Interviewer: The target is a KTSC domain-containing protein from Chloroflexota: MDDISTHTLAESDSYAIWTTVEDDGETIYHFELGSVTLHFFKEEWDELTGLIQAAANGGGSSKKRR

The starting antibody Fv, numbered sequentially along its heavy (HC) and light (LC) chains, is: VH: EVQLVESGGGLVQPGRSLRLSCTASGFTFSVAFMSWVRQAPGKGLEWVAEIENKANNYHTEYAESVKGRFTISRDDSKSIVYLQMNSLRTEDTALYYCTRNHNSIFIRGLLQTQHFDVWGKGTTVTVSS VL: DIQMTQSPSSVSASVGDRVTITCRASQSISKYLNWYQQKPGKAPKLLITAASYVQSGVPSRFSGSGSGTDFTLTISSLQPEDFASYFCQQADSYPATFGGGTKVEME

Folding the sequences together gives this model.
Amino acid sequence: MDDISTHTLAESDSYAIWTTVEDDGETIYHFELGSVTLHFFKEEWDELTGLIQAAANGGGSSKKRR
Amino acid sequence: EVQLVESGGGLVQPGRSLRLSCTASGFTFSVAFMSWVRQAPGKGLEWVAEIENKANNYHTEYAESVKGRFTISRDDSKSIVYLQMNSLRTEDTALYYCTRNHNSIFIRGLLQTQHFDVWGKGTTVTVSS
Amino acid sequence: DIQMTQSPSSVSASVGDRVTITCRASQSISKYLNWYQQKPGKAPKLLITAASYVQSGVPSRFSGSGSGTDFTLTISSLQPEDFASYFCQQADSYPATFGGGTKVEME
Repeated sequence: MDDISTHTLAESDSYAIWTTVEDDGETIYHFELGSVTLHFFKEEWDELTGLIQAAANGGGSSKKRR
Repeated sequence: EVQLVESGGGLVQPGRSLRLSCTASGFTFSVAFMSWVRQAPGKGLEWVAEIENKANNYHTEYAESVKGRFTISRDDSKSIVYLQMNSLRTEDTALYYCTRNHNSIFIRGLLQTQHFDVWGKGTTVTVSS
Repeated sequence: DIQMTQSPSSVSASVGDRVTITCRASQSISKYLNWYQQKPGKAPKLLITAASYVQSGVPSRFSGSGSGTDFTLTISSLQPEDFASYFCQQADSYPATFGGGTKVEME
């Protein structure tokens, strides 16, 4: 019997991202931002990370809408 | 390491005052909400008071049992939260814990809840004649 | 204030047993229910938030369920370190209120 399986995806001095798997097999993404933690299901997480990647690339393609 | 250390407890007579202190380390204290929770001997837990951060104008809330007698405050430059306890009564006898409030926001469904995620070891207040 | 009624008040159990603890709110609190573990002489430790979201570092044998007024904490296979008191706490409205606790002790 292991602990609830947590998998750290990324970590800095201040912030952390880790996952857990619920009984029904769904993955929950936990984004700890100091005194607040945001919790995402995979669909919402994938949308967020896709949006963040687009923003970080400075609109990567000049012809993409904003 | 996240840590909360309480001090200032002791034995006092009814009607007297005490000031508790809680020193925080290992996290950004200035953005945190902080609380005091007490546990009377052999009893359950009772929330006492809460203080919000600067962005929320240091808003405070109190349990009805202590309202008007206790004052929670904080000094962000020193990372300390205080509980000024006036007009103490025998029923205020308890182990007083300093706690950090943490907010969880579940994006699907917009469920938002607060909890006490860090606790100190507590400081004992005994009010007795 | 929202009253939290916790049962049983104590349970005698052996290592390996399944232990179930219930908590009932005097009015609906949606999923705004937290669970804490408190070992003798120690401060409470947060186990579960929002009825079912288990905190980092908490063993997988702990789970929570419920919504509305009825909530359950389950330890699927009790271990020696799990002998402790367990408290629920509603986070729906001020003041935050706690259940009376359940002491899990060795049979």

Designer: All structures and binding outcomes here are computed predictions, with no affinity measurements behind them.

Interviewer: Is the HC R108V variant predicted to bind the target more strongly?

Designer: No, it is predicted to bind more weakly than the start. HC Arg108, in CDR-H3, lies against target Phe41 and forms salt bridges with Glu43 and Glu44 on a target helix. Valine is short and uncharged, so losing those bridges is a plausible cause, though the variant has no reliable pose.

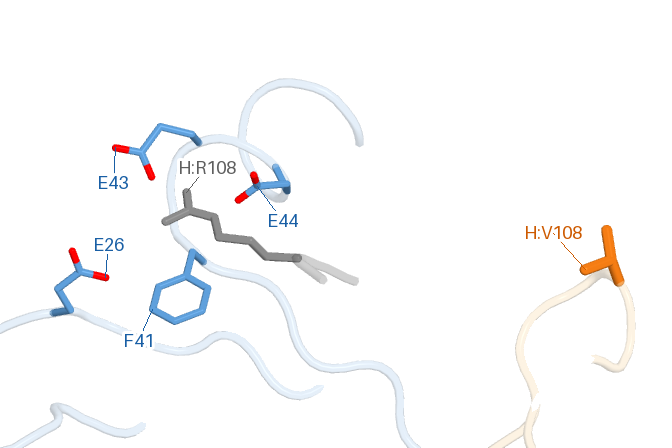
HC R108V overlaid on the earlier pose near target Phe41, Glu43 and Glu44, with the old side chain gray, the new one orange and target residues blue. Throughout, dashed lines are the polar contacts of just the one model drawn; only those that persist from model to model count as bonds in the text.

Interviewer: Is HC N103P+I105L+R108K likely to gain or lose affinity?

Designer: It is expected to lose affinity. In CDR-H3, HC Asn103 and Ile105 hydrogen-bond backbone to backbone with target Ser35, Thr37 and His39. Proline lacks the amide hydrogen such pairing uses, which may matter, but an uncertain pose and three simultaneous substitutions leave the cause open.

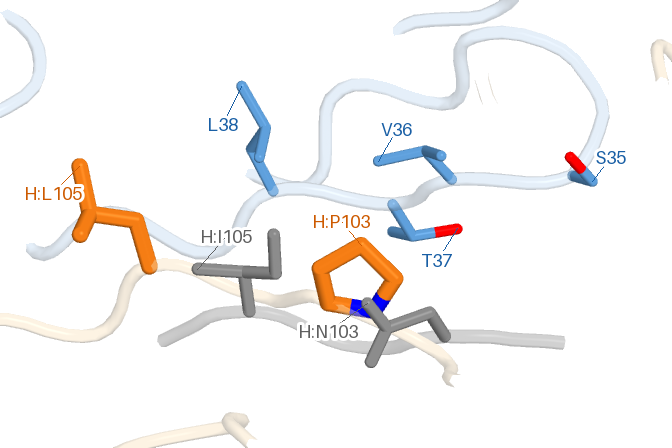
HC N103P+I105L beside target Ser35, Val36, Thr37 and Leu38.

Interviewer: Should I worry about what HC I105F does to binding?

Designer: Yes, binding is predicted to worsen. HC Ile105 rests against Val36 and Leu38 on a target strand. A rigid aromatic ring may fit poorly so close to the paired backbones, although its placement is unresolved.

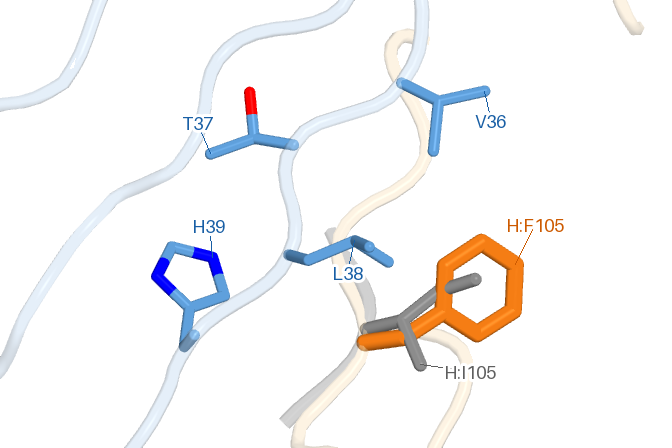
HC I105F beside target Val36, Thr37, Leu38 and His39.

Interviewer: Is binding enhanced by HC H102Y + LC Y53A?

Designer: No, predicted binding is diminished. HC His102, in CDR-H3, hydrogen-bonds to target Gly34, Ser35 and Thr37, while LC Tyr53, in CDR-L2, leans on target Glu22 and Ile28. Enlarging the first or trimming the second could each hurt, and no dependable structure separates them.

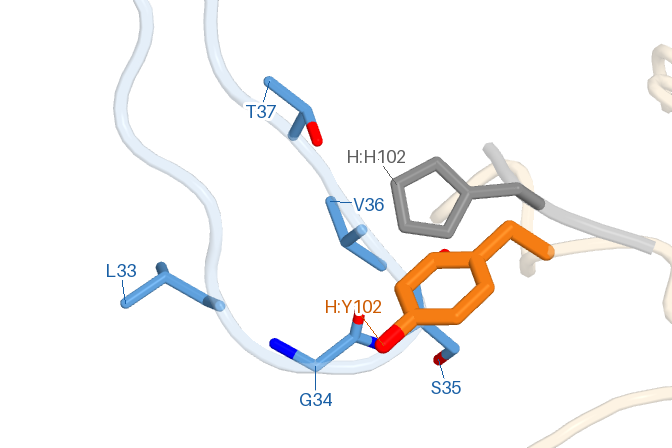
HC H102Y overlaid on the earlier pose near target Gly34, Ser35, Val36 and Thr37.

Interviewer: Is HC V31N+N103I predicted to bind more strongly?

Designer: Yes, far more strongly in the prediction, and it becomes the running best. HC Ile103 keeps the backbone bonds to target Ser35 and Thr37 and adds hydrophobic contact with target Val36. HC position 31, in CDR-H1, only grazes target Ser35 before and after. That suggests the isoleucine matters more, but no variant isolates it.

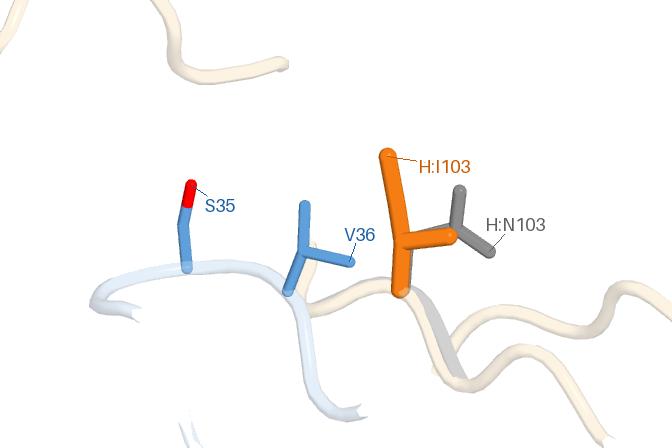
HC N103I beside target Ser35 and Val36.

Interviewer: On that background, does HC R108N + LC V54L gain or lose affinity?

Designer: It is expected to lose a great deal. Asparagine has neither the reach nor the charge that HC Arg108 offers target Glu43 and Glu44. LC Val54, in CDR-L2, has no consistent target contact here, so I suspect the arginine's loss, without a trustworthy pose to confirm it.

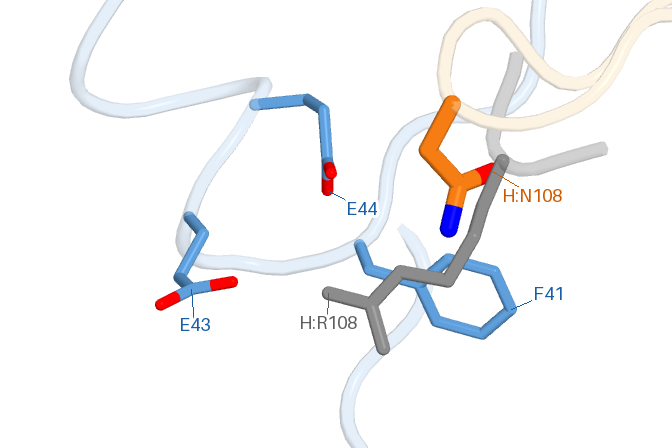
HC R108N beside target Phe41, Glu43 and Glu44.

Interviewer: Should I worry about what HC R100H does to binding?

Designer: No, it is predicted to enhance binding, and it is carried forward. HC Arg100, at the base of CDR-H3, makes no lasting target contact. Histidine both touches and hydrogen-bonds to Ser35 in a target loop, so its compact polar ring seems better matched to that small residue.

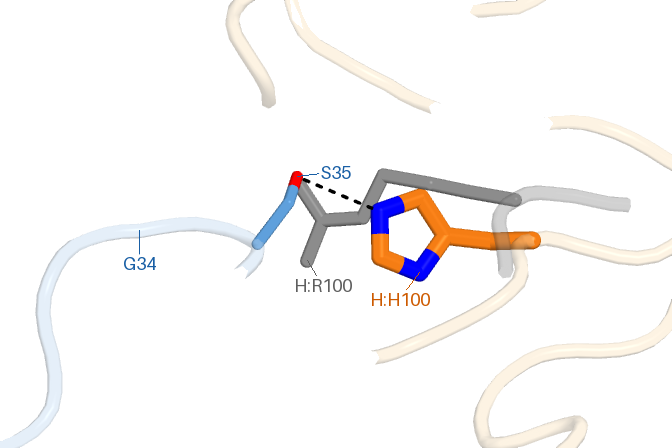
HC R100H beside target Gly34 and Ser35.

Interviewer: Is binding enhanced by HC I103Y+R108L + LC V54F?

Designer: No, predicted binding is greatly diminished. Aromatic rings replace HC Ile103, which meets target Val36, and LC Val54, which now meets target Ile4. Leucine also removes the charge at HC position 108. Crowding and lost salt bridges are both plausible, but the modelled complex is too uncertain to decide.

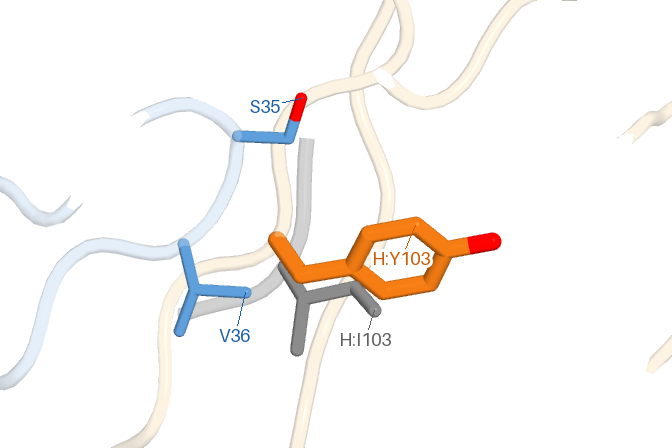
HC I103Y beside target Ser35 and Val36.

Interviewer: Is HC H100F+H102F+I103Y predicted to bind more strongly?

Designer: No, it is modelled as far weaker, with no settled pose. The two HC histidines hydrogen-bond to target Ser35 and Thr37, and phenylalanine keeps a ring while dropping the nitrogens that make such bonds. Tyrosine may also be too bulky against target Val36.

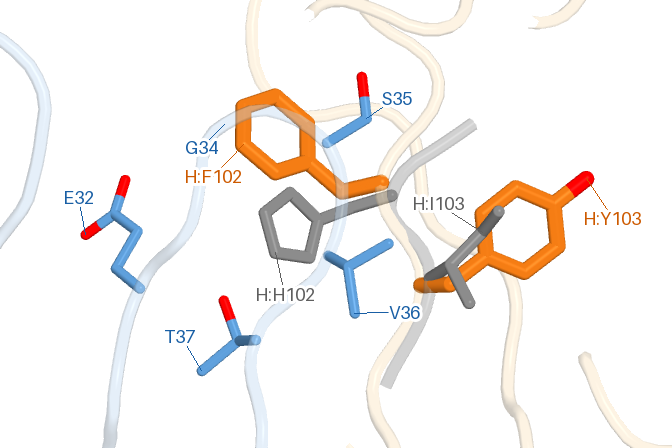
HC H102F+I103Y beside target Ser35, Val36 and Thr37.

Interviewer: Is HC H102Y alone likely to gain or lose affinity?

Designer: A large loss is predicted. HC His102 nestles against target Ser35 and Val36, bonding to the backbone of Ser35 and to both backbone and side chain of target Thr37. Tyrosine's placement is unclear, but its hydroxyl probably sits too far out to reproduce that network.

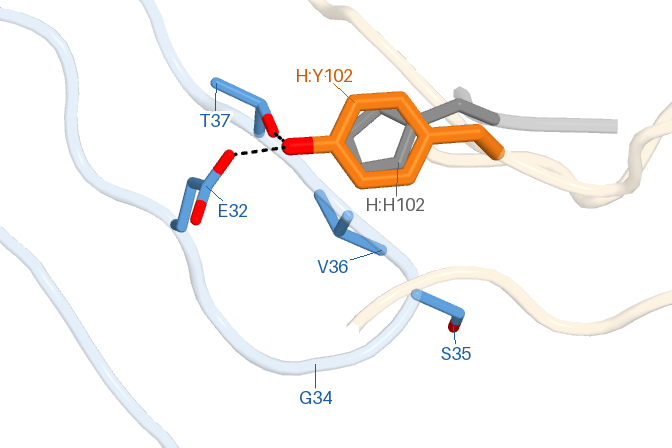
HC H102Y beside target Glu32, Ser35, Val36 and Thr37.

Interviewer: Is HC I105L any cause for concern?

Designer: Yes, binding is predicted to worsen. Leucine preserves the backbone bonds to target Thr37 and His39 and the contact with target Leu38, but loses target Val36. Since the two side chains are isomers, shape is the likely issue: isoleucine branches nearer the backbone and covers both hydrophobic neighbours.

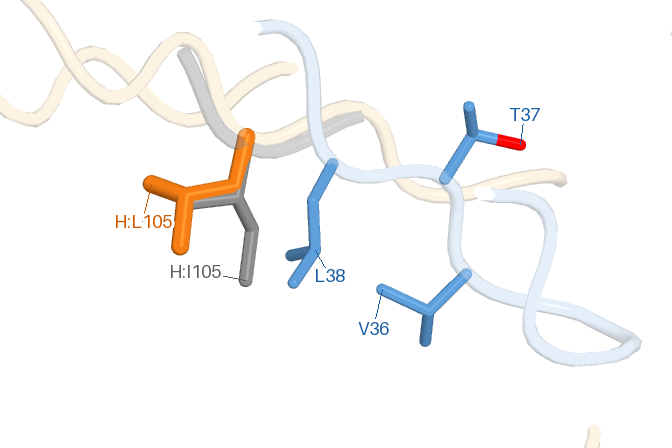
HC I105L beside target Val36, Thr37 and Leu38.

Interviewer: Is binding enhanced by HC I105E+I107F + LC S52R?

Designer: No, computed binding falls sharply. Glutamate brings a charge to the site facing target Val36 and Leu38, while phenylalanine enlarges HC Ile107, the CDR-H3 residue against target Phe40 and Glu44. LC Ser52, in CDR-L2, has no regular contact. The HC changes look more suspect, though the pose is undetermined.

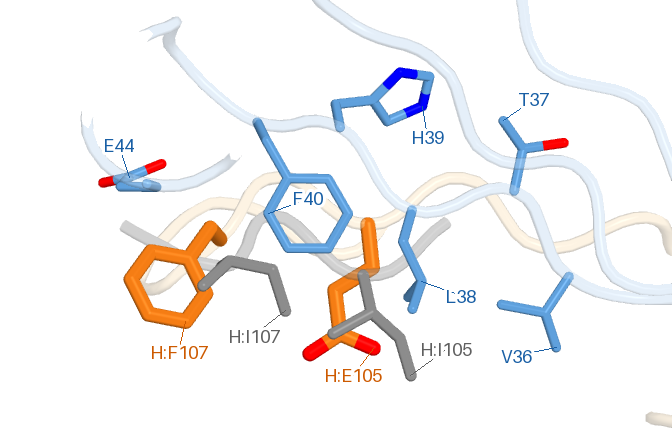
HC I105E+I107F beside target Val36, Leu38, Phe40 and Glu44.

Interviewer: Is HC I103L+S104T+I105L predicted to bind more strongly?

Designer: No, it is predicted to bind far more weakly, and it cannot be placed reliably. Both isoleucines touching target Val36 change shape, and HC Ser104, which hydrogen-bonds to target His39, gains a methyl group. HC I105L is unfavorable alone; the other two may compound that.

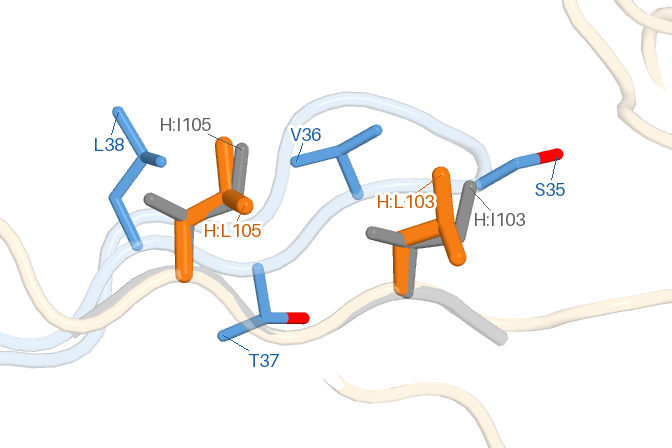
HC I103L+I105L beside target Ser35, Val36, Thr37 and Leu38.

Interviewer: Would HC S104T + LC Y53H gain or lose affinity?

Designer: It is expected to lose heavily. Threonine keeps a hydroxyl, but its methyl might disturb the bond to target His39. Histidine offers target Ile28 a smaller, more polar ring than LC Tyr53 does. Without a credible pose, I cannot apportion the loss.

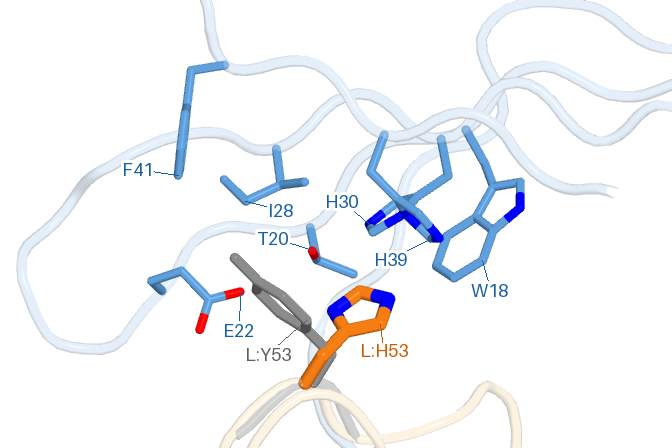
LC Y53H overlaid on the earlier pose near target Glu22, Ile28 and His39.

Interviewer: Should I worry about HC E52K+G109E + LC Y32K?

Designer: No, binding is predicted to improve, and all three join the running best. HC position 52, in CDR-H2, and LC position 32, in CDR-L1, lack stable target contacts before and after, while HC Glu109, in CDR-H3, just begins to brush target Phe41. Elsewhere, LC framework residues Gly57 and Val58 gain backbone hydrogen bonds to target Thr6 and Ser5. Meanwhile HC His102 loses its bond to target Ser35, HC Ile107 leaves target Glu44, and LC Val54 leaves target Ile4. The binder may settle differently, but the substituted residues' own contacts do not explain the gain.

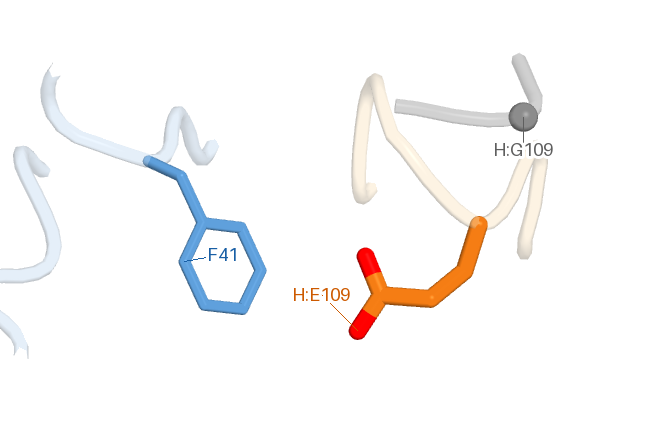
HC G109E beside target Phe41.

Interviewer: Is binding enhanced by LC S52G?

Designer: No, predicted binding is essentially unaltered, so the running best keeps serine. Either residue only skims target Glu22. A salt bridge between LC Arg61 and target Asp3 disappears, apparently at little cost.

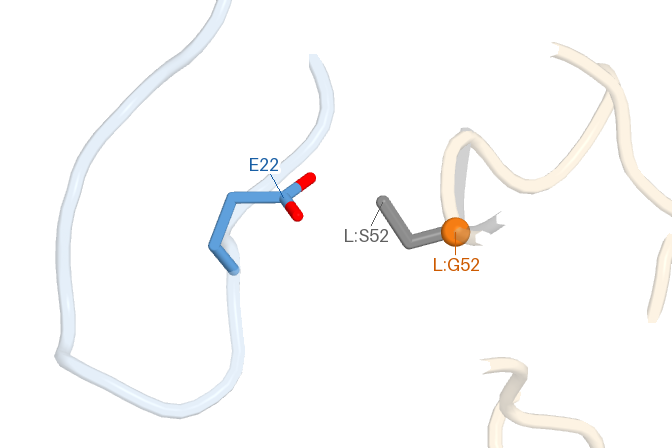
LC S52G beside target Glu22.

Interviewer: Is HC I107L+R108G predicted to bind more strongly?

Designer: No, the prediction is far weaker binding. HC Leu107 retains the backbone bond to target His39 and the contact with target Phe40. HC Gly108 makes a backbone bond to target Glu44 but gives up both salt bridges and target Phe41, which seems the likelier cause. HC Ile105 also slips off target Val36, and LC Arg61 loses its bridge to target Asp3.

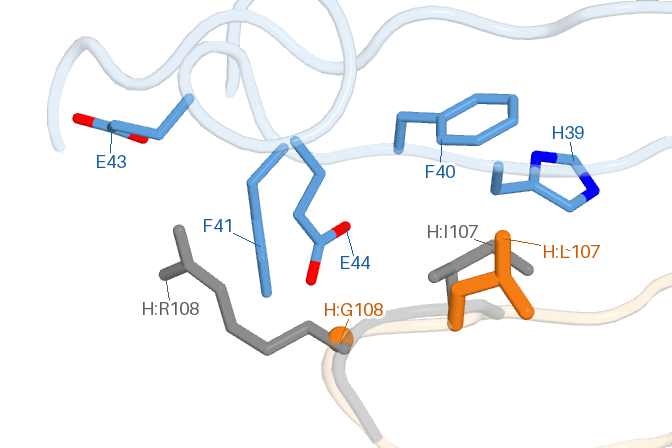
HC I107L+R108G beside target Phe40, Phe41, Glu43 and Glu44.

Interviewer: Is HC F106H+R108L + LC Q55N likely to gain or lose affinity?

Designer: It is expected to lose a lot. HC His106 lies against target His39 as phenylalanine does. HC Leu108 touches target Phe41 and Glu44, with a backbone bond to the latter, but forms no salt bridges, hinting that packing cannot replace them. In CDR-L2, LC Asn55 loses glutamine's faint contact with target Thr6 and Trp18, and LC Tyr53 and Ser56 come away from target Ile28 and Trp18. HC His102 trades a bond to the target backbone at Thr37 for one at Ser35, while HC Ile107 and LC Val54 regain target Glu44 and Ile4. With so much shifting, no single substitution takes the blame.

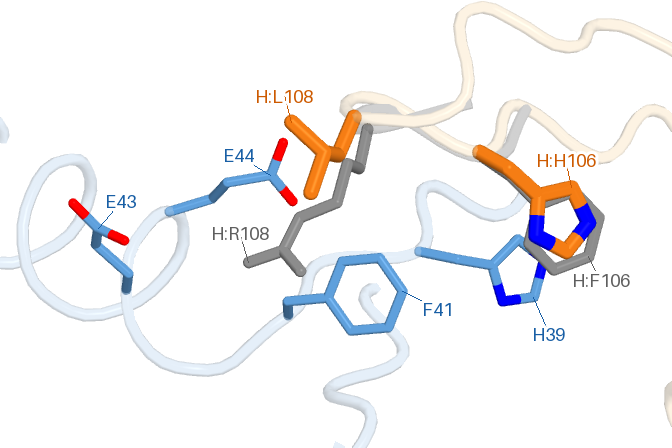
HC F106H+R108L beside target His39, Phe41, Glu43 and Glu44.

Interviewer: Which design comes out best overall?

Designer: The one carrying HC V31N+E52K+R100H+N103I+G109E + LC Y32K, predicted to bind far better than the start, with a confidently modelled interface: VH: EVQLVESGGGLVQPGRSLRLSCTASGFTFSNAFMSWVRQAPGKGLEWVAEIKNKANNYHTEYAESVKGRFTISRDDSKSIVYLQMNSLRTEDTALYYCTHNHISIFIRELLQTQHFDVWGKGTTVTVSS VL: DIQMTQSPSSVSASVGDRVTITCRASQSISKKLNWYQQKPGKAPKLLITAASYVQSGVPSRFSGSGSGTDFTLTISSLQPEDFASYFCQQADSYPATFGGGTKVEME

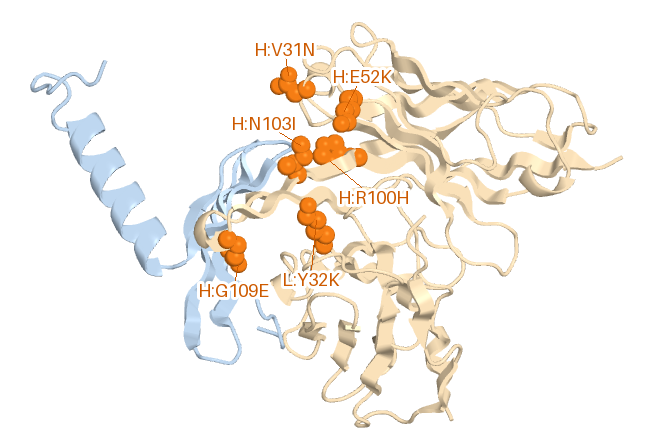
The whole final complex, with the target pale blue, the binder pale orange and side chains that differ from the start as orange spheres.

Interviewer: What does this target want from a binder?

Designer: The predictions favor a CDR-H3 that pairs its backbone with target Ser35, Thr37 and His39. Along it, they favor histidines at HC 100 and 102 for hydrogen bonds to target Ser35 and Thr37, isoleucines at HC 103 and 105 to cover target Val36 and Leu38, and arginine at HC 108 for target Glu43 and Glu44.

The best design also keeps HC Ser104 and Phe106 at target His39, HC Ile107 at target Phe40 and LC Tyr53 at target Ile28, though none is varied alone. LC residues 56 to 61 add a second patch, on target Trp18 and the target's N-terminal loop.

The predictions argue against removing HC Arg108, putting tyrosine at HC 102, or putting phenylalanine or even leucine at HC 105. Proline, tyrosine and leucine at HC 103 deserve caution too, although they appear only in combinations. Along this target strand, side-chain shape seems to matter as well as hydrophobicity.